# Nanobody variants against the ribonuclease VapC

The target was ribonuclease VapC from Pseudomonadota: MRFMLDTNICIHLIQRQPPDLLACFDSLKVGEAVMSVVTLAELRHGVERDTAVRDRADMALVRLLEYLPALPFGEAQAHRYGVLAAAVKDRRRDALDRLIAAHALSLDLTLVTNNEADFAGYPGLRVENWLTDHTRRTGPG

The starting binder was a nanobody (VHH): QLQLVESGGGLVQAGGSMRLSCAASRNIGFFIMGWHRQAPGKQRELVAKIGPTRTDYADSVKGRFTISRDNTKNTVYLQMNSLKVEDTAVYYCAASKVFGEDTYWGQGTQVTVSS

Structure prediction before any mutation:
């Protein structure tokens, strides 16, 4: 395991866009990229939110999970969450993002996101953005 | 960029067995791997495909053919048992990106089943 993907990256993979992000996965082995169960909860919300496309959206999520396992959130992750919440007191920070950040940090994973500012200042967290050409240095290959 | 090389084809008597191999030039983890075949005068058809957790087979080969993969060797196999004359074809390895639209093909290997 090397990478934890945030929810927005997983949505991009389901939507199969953009090509530059998709290409980052060509050299990965299954098990190198994972998601938090917190991300899975957000994706499940997205599936249930629009009943007109629910079955297609559910099938797309099932396919995604074949390649990107959702990892459980336990006491070790909860401890790290408390540390991160105490370290960065910006009330505008999203609690779900902080749970995902704590999860990645607890497993010594690099967090992959297209919104680096949402994760700025969390101590010890490694963050990569695979959507920006000029800042991408440690992509999956 | 991904290169596929099939091997293991040849001549076999009906009722016999044969194992095809497909070596990939790189990691196949985020690829759906498969075997297709094209008999003389027919269109290319899917035989079997394999992802991380599931396999799918054409109805004509279920119970006789088994697809498997070895990710440490970047190799996909097709075990063909109880071969019939109608299994005679050129067999092609295929790799489709899980995240993307590209499909890569091997050059093919001939399988000939004699009665």

The site was largely helical. It offered a hydrophobic patch made of VapC's Leu13, Leu22, Phe25, Leu28, Val30, Leu64, Tyr67 and Leu68, along with the charged residues Arg16, Asp26, Lys29, Arg63 and Glu66. The nanobody met it with all three binding loops, CDR1, CDR2 and CDR3.

Every structure and effect on binding described here was computed, not measured. Each mutant was compared with the parent sequence, meaning the best design up to that point. All mutations were in the nanobody, and numbering runs sequentially along each chain rather than by an antibody scheme.

1. Tryptophan in place of Gly100, in CDR3, was predicted to be strongly deleterious. The glycine's backbone had formed a hydrogen bond with VapC's Arg16, and the mutant could not be placed reliably on the target. Glycine has no side chain, so the large indole ring may have needed more room than the loop had.

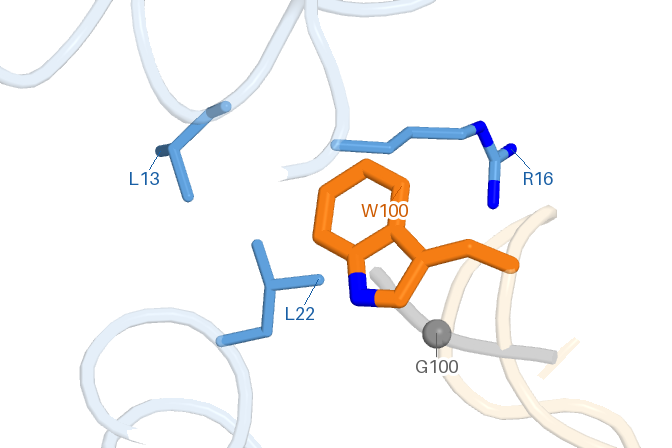
Tryptophan (orange) in place of Gly100 (gray), laid onto the parent's pose, with VapC's Leu13, Arg16 and Leu22 in blue. These views use one predicted model apiece and draw its polar contacts as dashes; only those that persist from model to model count as bonds in the text.

2. With tryptophan in place of Phe30 in CDR1 and valine in place of Thr53 in CDR2, the nanobody ranked far worse. Phe30 had nestled among the target's Phe25, Leu28, Lys29, Val30, Tyr67 and Leu68, while Thr53 only grazed its Glu66. The mutant had no dependable binding geometry, and the loss could not be assigned to either mutation alone.

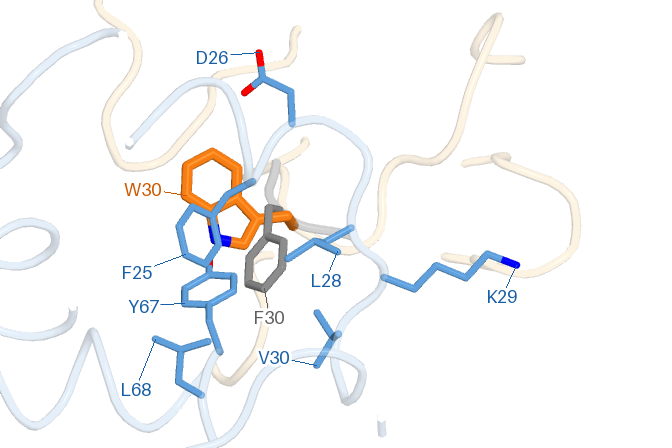
Tryptophan in place of Phe30, laid onto the parent's pose, with VapC's Phe25, Leu28, Val30, Tyr67 and their neighbors.

3. Valine in place of Ile32, in CDR1, was computed to be favorable, and this mutant became the parent sequence. Both side chains made only glancing contact with the target's Tyr67. Valine keeps isoleucine's branched, hydrophobic character with one carbon fewer, but the contacts did not explain the gain.

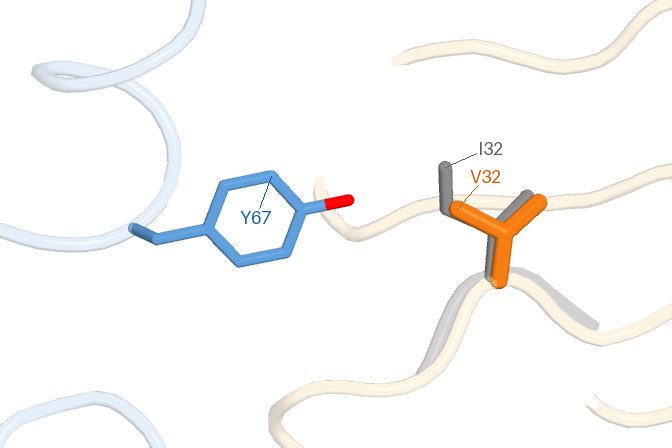
Valine in place of Ile32, near VapC's Tyr67.

4. Aspartate in place of Gly29 in CDR1, together with glutamate in place of Gly51 in CDR2, was predicted to be beneficial. Both glycines had hardly reached the target. Asp29 now rested against VapC's Lys29 and Val30 and hydrogen-bonded to the latter's backbone. Glu51 formed a salt bridge with VapC's Arg63 and a hydrogen bond with its Tyr67, although it also came close to the like charge of Glu66. The new polar contacts probably outweighed that repulsion, and both mutations were carried forward.

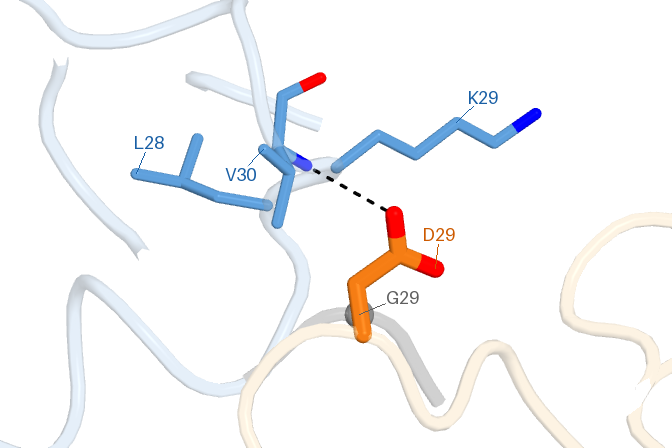
Aspartate in place of Gly29, with VapC's Leu28, Lys29 and Val30.

5. A mutant with tyrosine in place of Gly100 was expected to be a much weaker binder. The ring lay against the target's Leu22, but the backbone hydrogen bond to its Arg16 was gone. Added hydrophobic contact apparently could not make up for disturbing this part of CDR3.

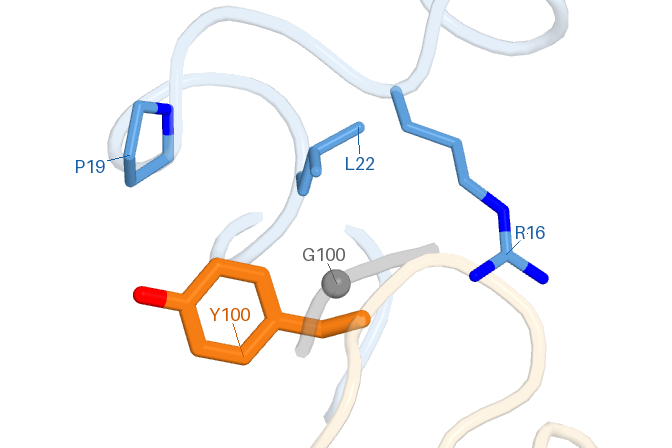
Tyrosine in place of Gly100, with VapC's Arg16, Pro19 and Leu22.

6. Asparagine in place of Thr53 and tryptophan in place of Gly100 were together computed to be highly unfavorable. In the parent sequence, Thr53 leaned on VapC's Glu66 and hydrogen-bonded to it, while the Gly100 backbone bonded to VapC's Arg16. No convincing complex emerged for the mutant. Judging from mutant 1, the tryptophan may have been enough to cause this, leaving the asparagine's effect unknown.

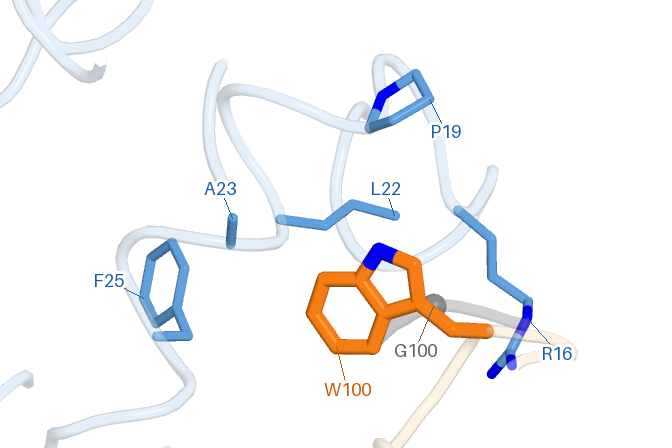
Tryptophan in place of Gly100, laid onto the parent's pose, with VapC's Arg16, Pro19, Leu22, Ala23 and Phe25.

7. Isoleucine in place of both Val98 and Phe99, in CDR3, ranked far worse. Val98 had contacted the target's Tyr67 and made a backbone hydrogen bond to its Arg16. Phe99 had reached the target's Leu13, Leu22, Phe25 and Leu64. The mutant's placement was uncertain even though both positions stayed hydrophobic, which suggests that shape mattered at one or both.

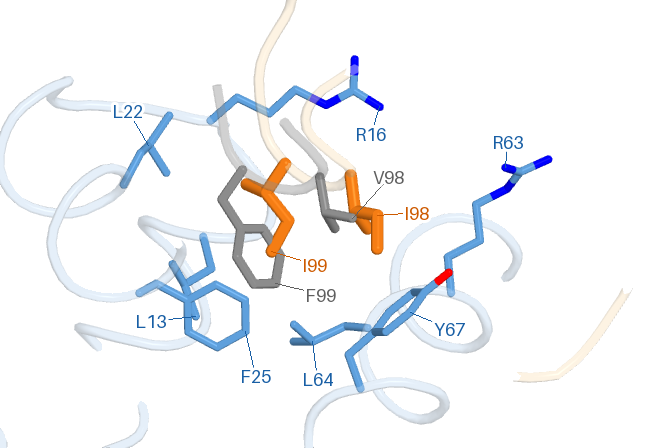
Isoleucine in place of Val98 and Phe99, with VapC residues including Leu13, Arg16, Phe25, Leu64 and Tyr67.

8. With isoleucine in place of Phe30 and aspartate in place of Arg54 in CDR2, the nanobody was predicted to bind much more weakly. Ile30 kept part of the ring's footprint but no longer reached VapC's Lys29 or Leu68. Arg54 had sat near the like charge of VapC's Arg63, yet reversing the charge produced no lasting contact. Elsewhere, Thr53 lost its hydrogen bond to the target's Glu66, and Phe99 drew away from the target's Leu22. Poorer packing is a plausible cause, though the two mutations were not separated.

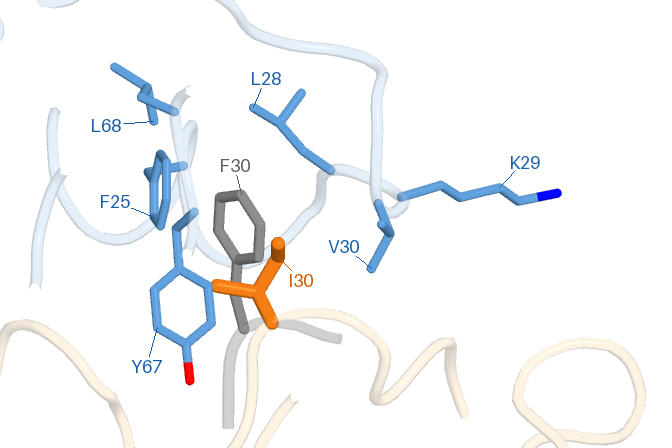
Isoleucine in place of Phe30, with VapC's Phe25, Leu28, Lys29, Val30, Tyr67 and Leu68.

9. Leucine in place of Pro52 in CDR2 and arginine in place of Lys97 in CDR3 gave what was expected to be a stronger binder, and both entered the parent sequence. Leu52 covered the target's Glu66 and Tyr67, as proline had. Arg97 kept the salt bridge to the target's Asp26 and now lay against its Ala23. Other nanobody residues adjusted too: Phe31 met VapC's Asp26, Glu51 settled against its Tyr67, and the Val98 backbone bonded to its Arg63. In exchange, hydrogen bonds to VapC's Leu28 and Glu66 were lost, as was Phe99's contact with VapC's Leu22. The gain may reflect this wider rearrangement, and neither mutation can take sole credit.

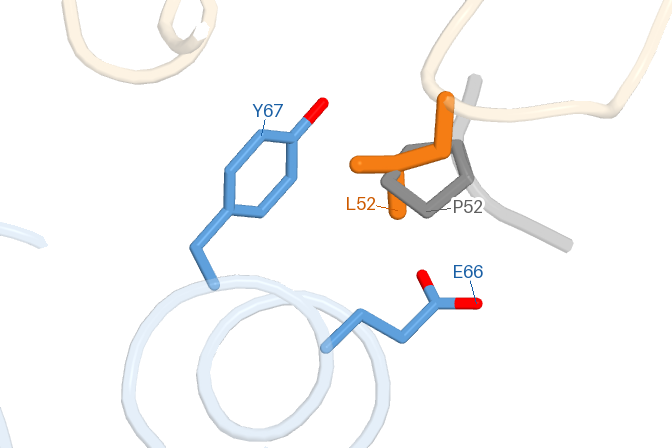
Leucine in place of Pro52, with VapC's Glu66 and Tyr67.

10. Tyrosine in place of Phe31, in CDR1, was predicted to be neutral and was not kept. The ring stayed against VapC's Asp26 and added a hydrogen bond to it. Phe30 also reached the target's Lys29 and Arg97 bonded to its Leu22 backbone, while Asn27 lost its bond to the target's Ser27 backbone. A new hydrogen bond often just replaces one to water, which may be why little changed.

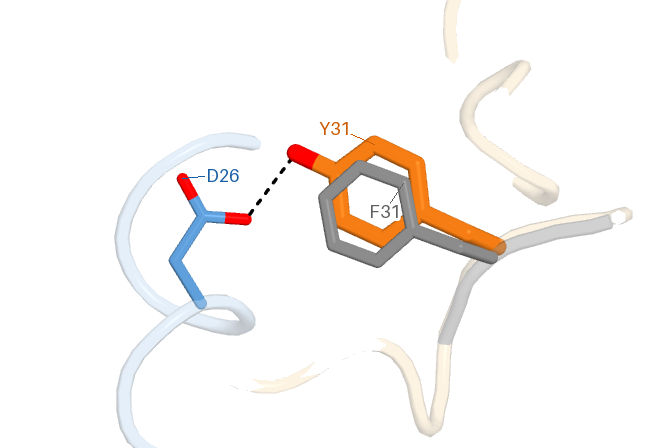
Tyrosine in place of Phe31, beside VapC's Asp26.

11. Glycine in place of Val98, combined with serine in place of Gly100, was computed to be very unfavorable. Val98 had contacted the target's Tyr67 and bonded through its backbone to Arg63, whereas Gly100 by now only brushed the target's Arg16 and Leu22. The mutant found no well-defined position on VapC. Removing the valine side chain and relocating the flexible glycine could have unsettled the loop on both sides of Phe99.

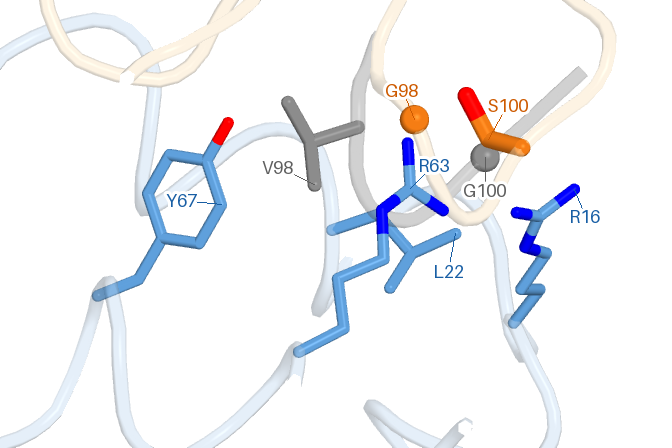
Glycine in place of Val98 and serine in place of Gly100, laid onto the parent's pose, with VapC's Arg16, Leu22, Arg63 and Tyr67.

12. The mutant with alanine in place of Val32 and serine in place of Gly100 ranked worse. Ala32 lost valine's faint contact with VapC's Arg63, and Ser100 skimmed VapC's Arg16 and Leu22 much as glycine had. A few contacts were gained elsewhere, but the nanobody's Glu51 and Phe99 both stopped pressing against the target's Tyr67. The cost therefore looked indirect, and either mutation could have contributed.

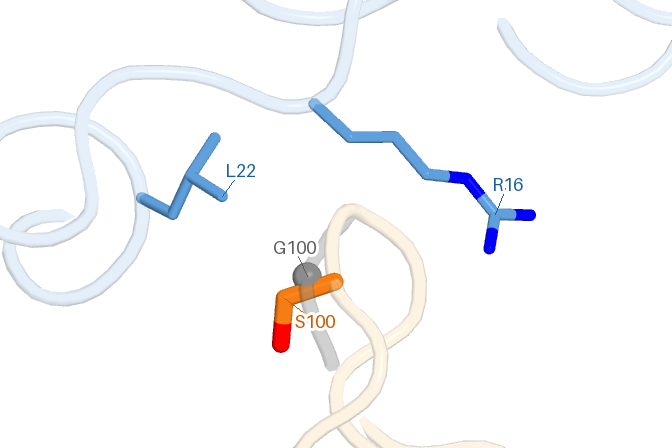
Serine in place of Gly100, with VapC's Arg16 and Leu22.

13. Tyrosine in place of Gly100, now in the updated parent sequence, was predicted to be strongly deleterious. The ring reached the target's Pro19 and Leu22, so the contacts alone did not account for the drop. Glycine can adopt backbone angles that other residues find costly, and CDR3 may have depended on that freedom.

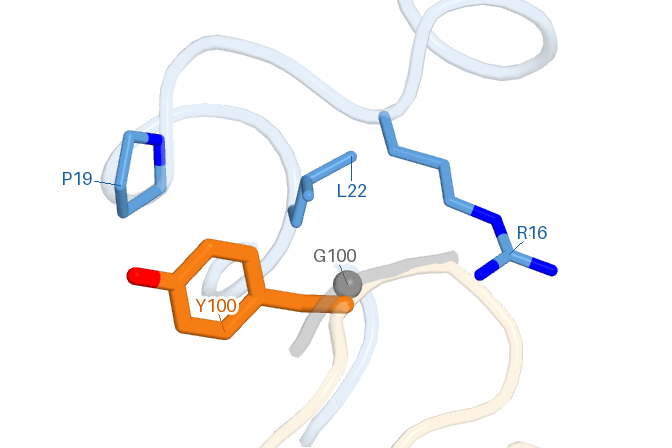
Tyrosine in place of Gly100, near VapC's Arg16, Pro19 and Leu22.

14. On its own, tryptophan in place of Phe30 ranked about the same as the parent sequence, which stayed unchanged. The indole kept contact with VapC's Phe25 and Tyr67, traded its Val30 for Leu68, and hydrogen-bonded to its Leu28 backbone. Asn27 also bonded to that backbone, while Val98 lost its bond to the target's Arg63. A larger aromatic ring was thus tolerated here, suggesting that mutant 2 suffered from Val53 or from its different background.

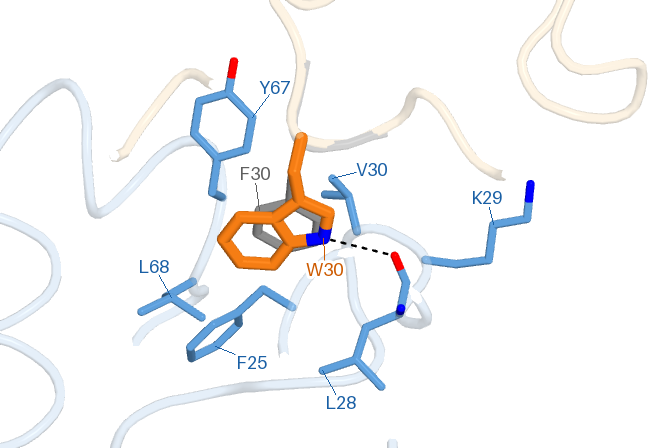
Tryptophan in place of Phe30, with VapC's Phe25, Leu28, Lys29, Val30, Tyr67 and Leu68.

15. Threonine in place of Arg97 and tyrosine in place of Phe99 gave a nanobody predicted to bind far more weakly. The short, uncharged threonine scarcely reached VapC's Asp26, and the salt bridge disappeared. Tyr99 kept contact with the target's Leu13 and Leu64 but not Tyr67, and Val98 lost its hydrogen bond to the target's Arg63. The missing charge, a hydroxyl among leucines, or both may have been responsible.

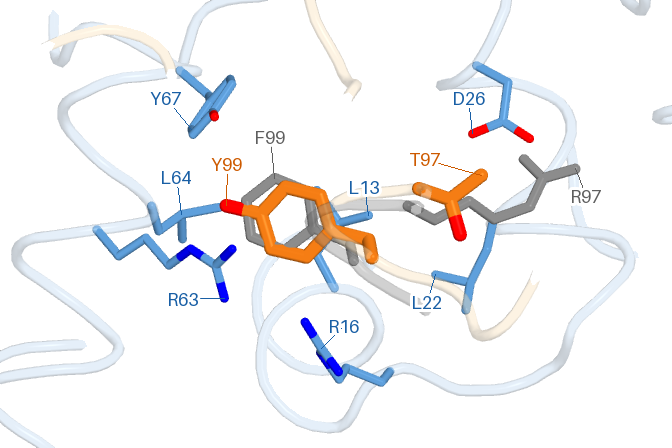
Threonine in place of Arg97 and tyrosine in place of Phe99, with VapC residues including Leu13, Asp26, Arg63, Leu64 and Tyr67.

16. Tyrosine in place of Glu51 was computed to be neutral and was not carried forward. The glutamate's salt bridge to VapC's Arg63 and hydrogen bond to its Tyr67 were gone, and the nanobody was modelled in a different pose. There, Tyr51 contacted the target's Ile11 and hydrogen-bonded to the backbones of its Glu42 and Gly46. The similar rank therefore said little about whether tyrosine suited the original site.

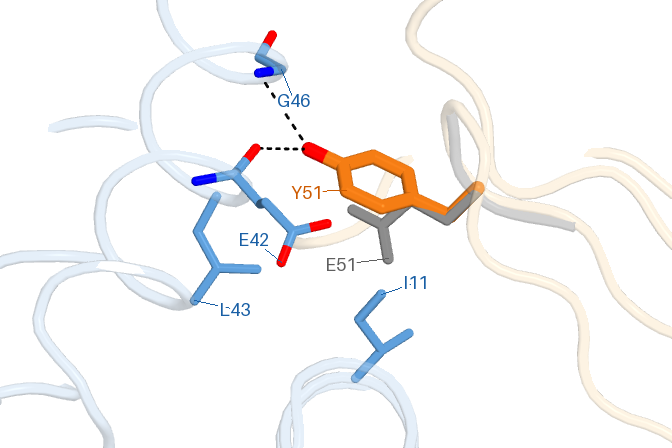
Tyrosine in place of Glu51, with the parent laid onto the mutant's pose, near VapC's Ile11, Glu42, Leu43 and Gly46.

17. With tryptophan in place of Gly100, the current parent sequence gave a mutant expected to be a much weaker binder. The indole lay across the target's Arg16, Pro19 and Leu22, while contacts shifted as far away as CDR1, where Phe31 left the target's Asp26. As with tyrosine, a large ring here probably strained the loop or the overall fit.

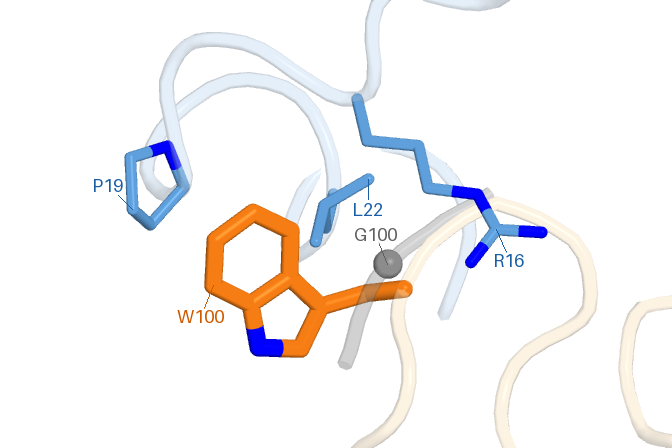
Tryptophan in place of Gly100, with VapC's Arg16, Pro19 and Leu22.

The best design overall was mutant 9: QLQLVESGGGLVQAGGSMRLSCAASRNIDFFVMGWHRQAPGKQRELVAKIELTRTDYADSVKGRFTISRDNTKNTVYLQMNSLKVEDTAVYYCAASRVFGEDTYWGQGTQVTVSS

It carried Asp29, Val32, Glu51, Leu52 and Arg97, ranked far better than the starting nanobody, and had a confidently predicted interface.

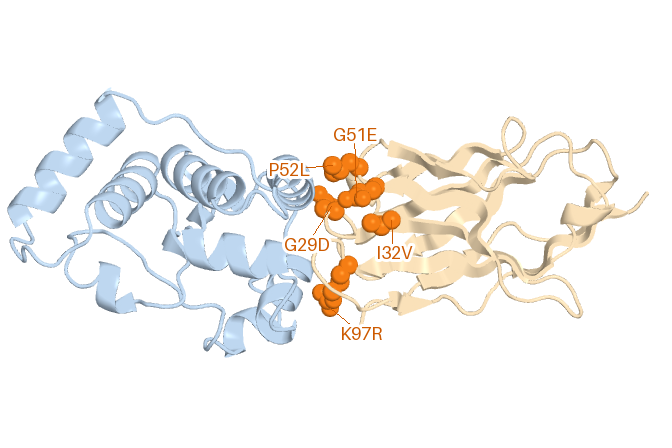
The final complex, with VapC in pale blue, the nanobody in pale orange and the side chains that differ from the start as orange spheres.

Against this face of VapC, the predictions favor a hydrophobic center built on two aromatic residues. Nanobody position 30 takes phenylalanine, or tryptophan in the final background, against the target's Phe25 and Tyr67. Phe99 covers the target's Leu13, Leu64 and Tyr67, and Val98 and Leu52 add aliphatic contact with that same tyrosine.

Around this center, they favor complementary polar groups, although the support comes from paired mutations and modelled contacts. The nanobody's Arg26 and Arg97 meet the target's Asp26, and Arg54 meets its Glu66. Glu51 engages the target's Arg63 and Tyr67, while Asp29 bonds to its Val30 backbone. At the margin, valine is preferred to isoleucine at nanobody position 32.

The clearest thing to avoid is a bulky aromatic residue in place of Gly100. More broadly, every mutant that altered Val98, Phe99 or Gly100 was predicted to bind more weakly, so the predictions favor leaving that stretch of CDR3 intact.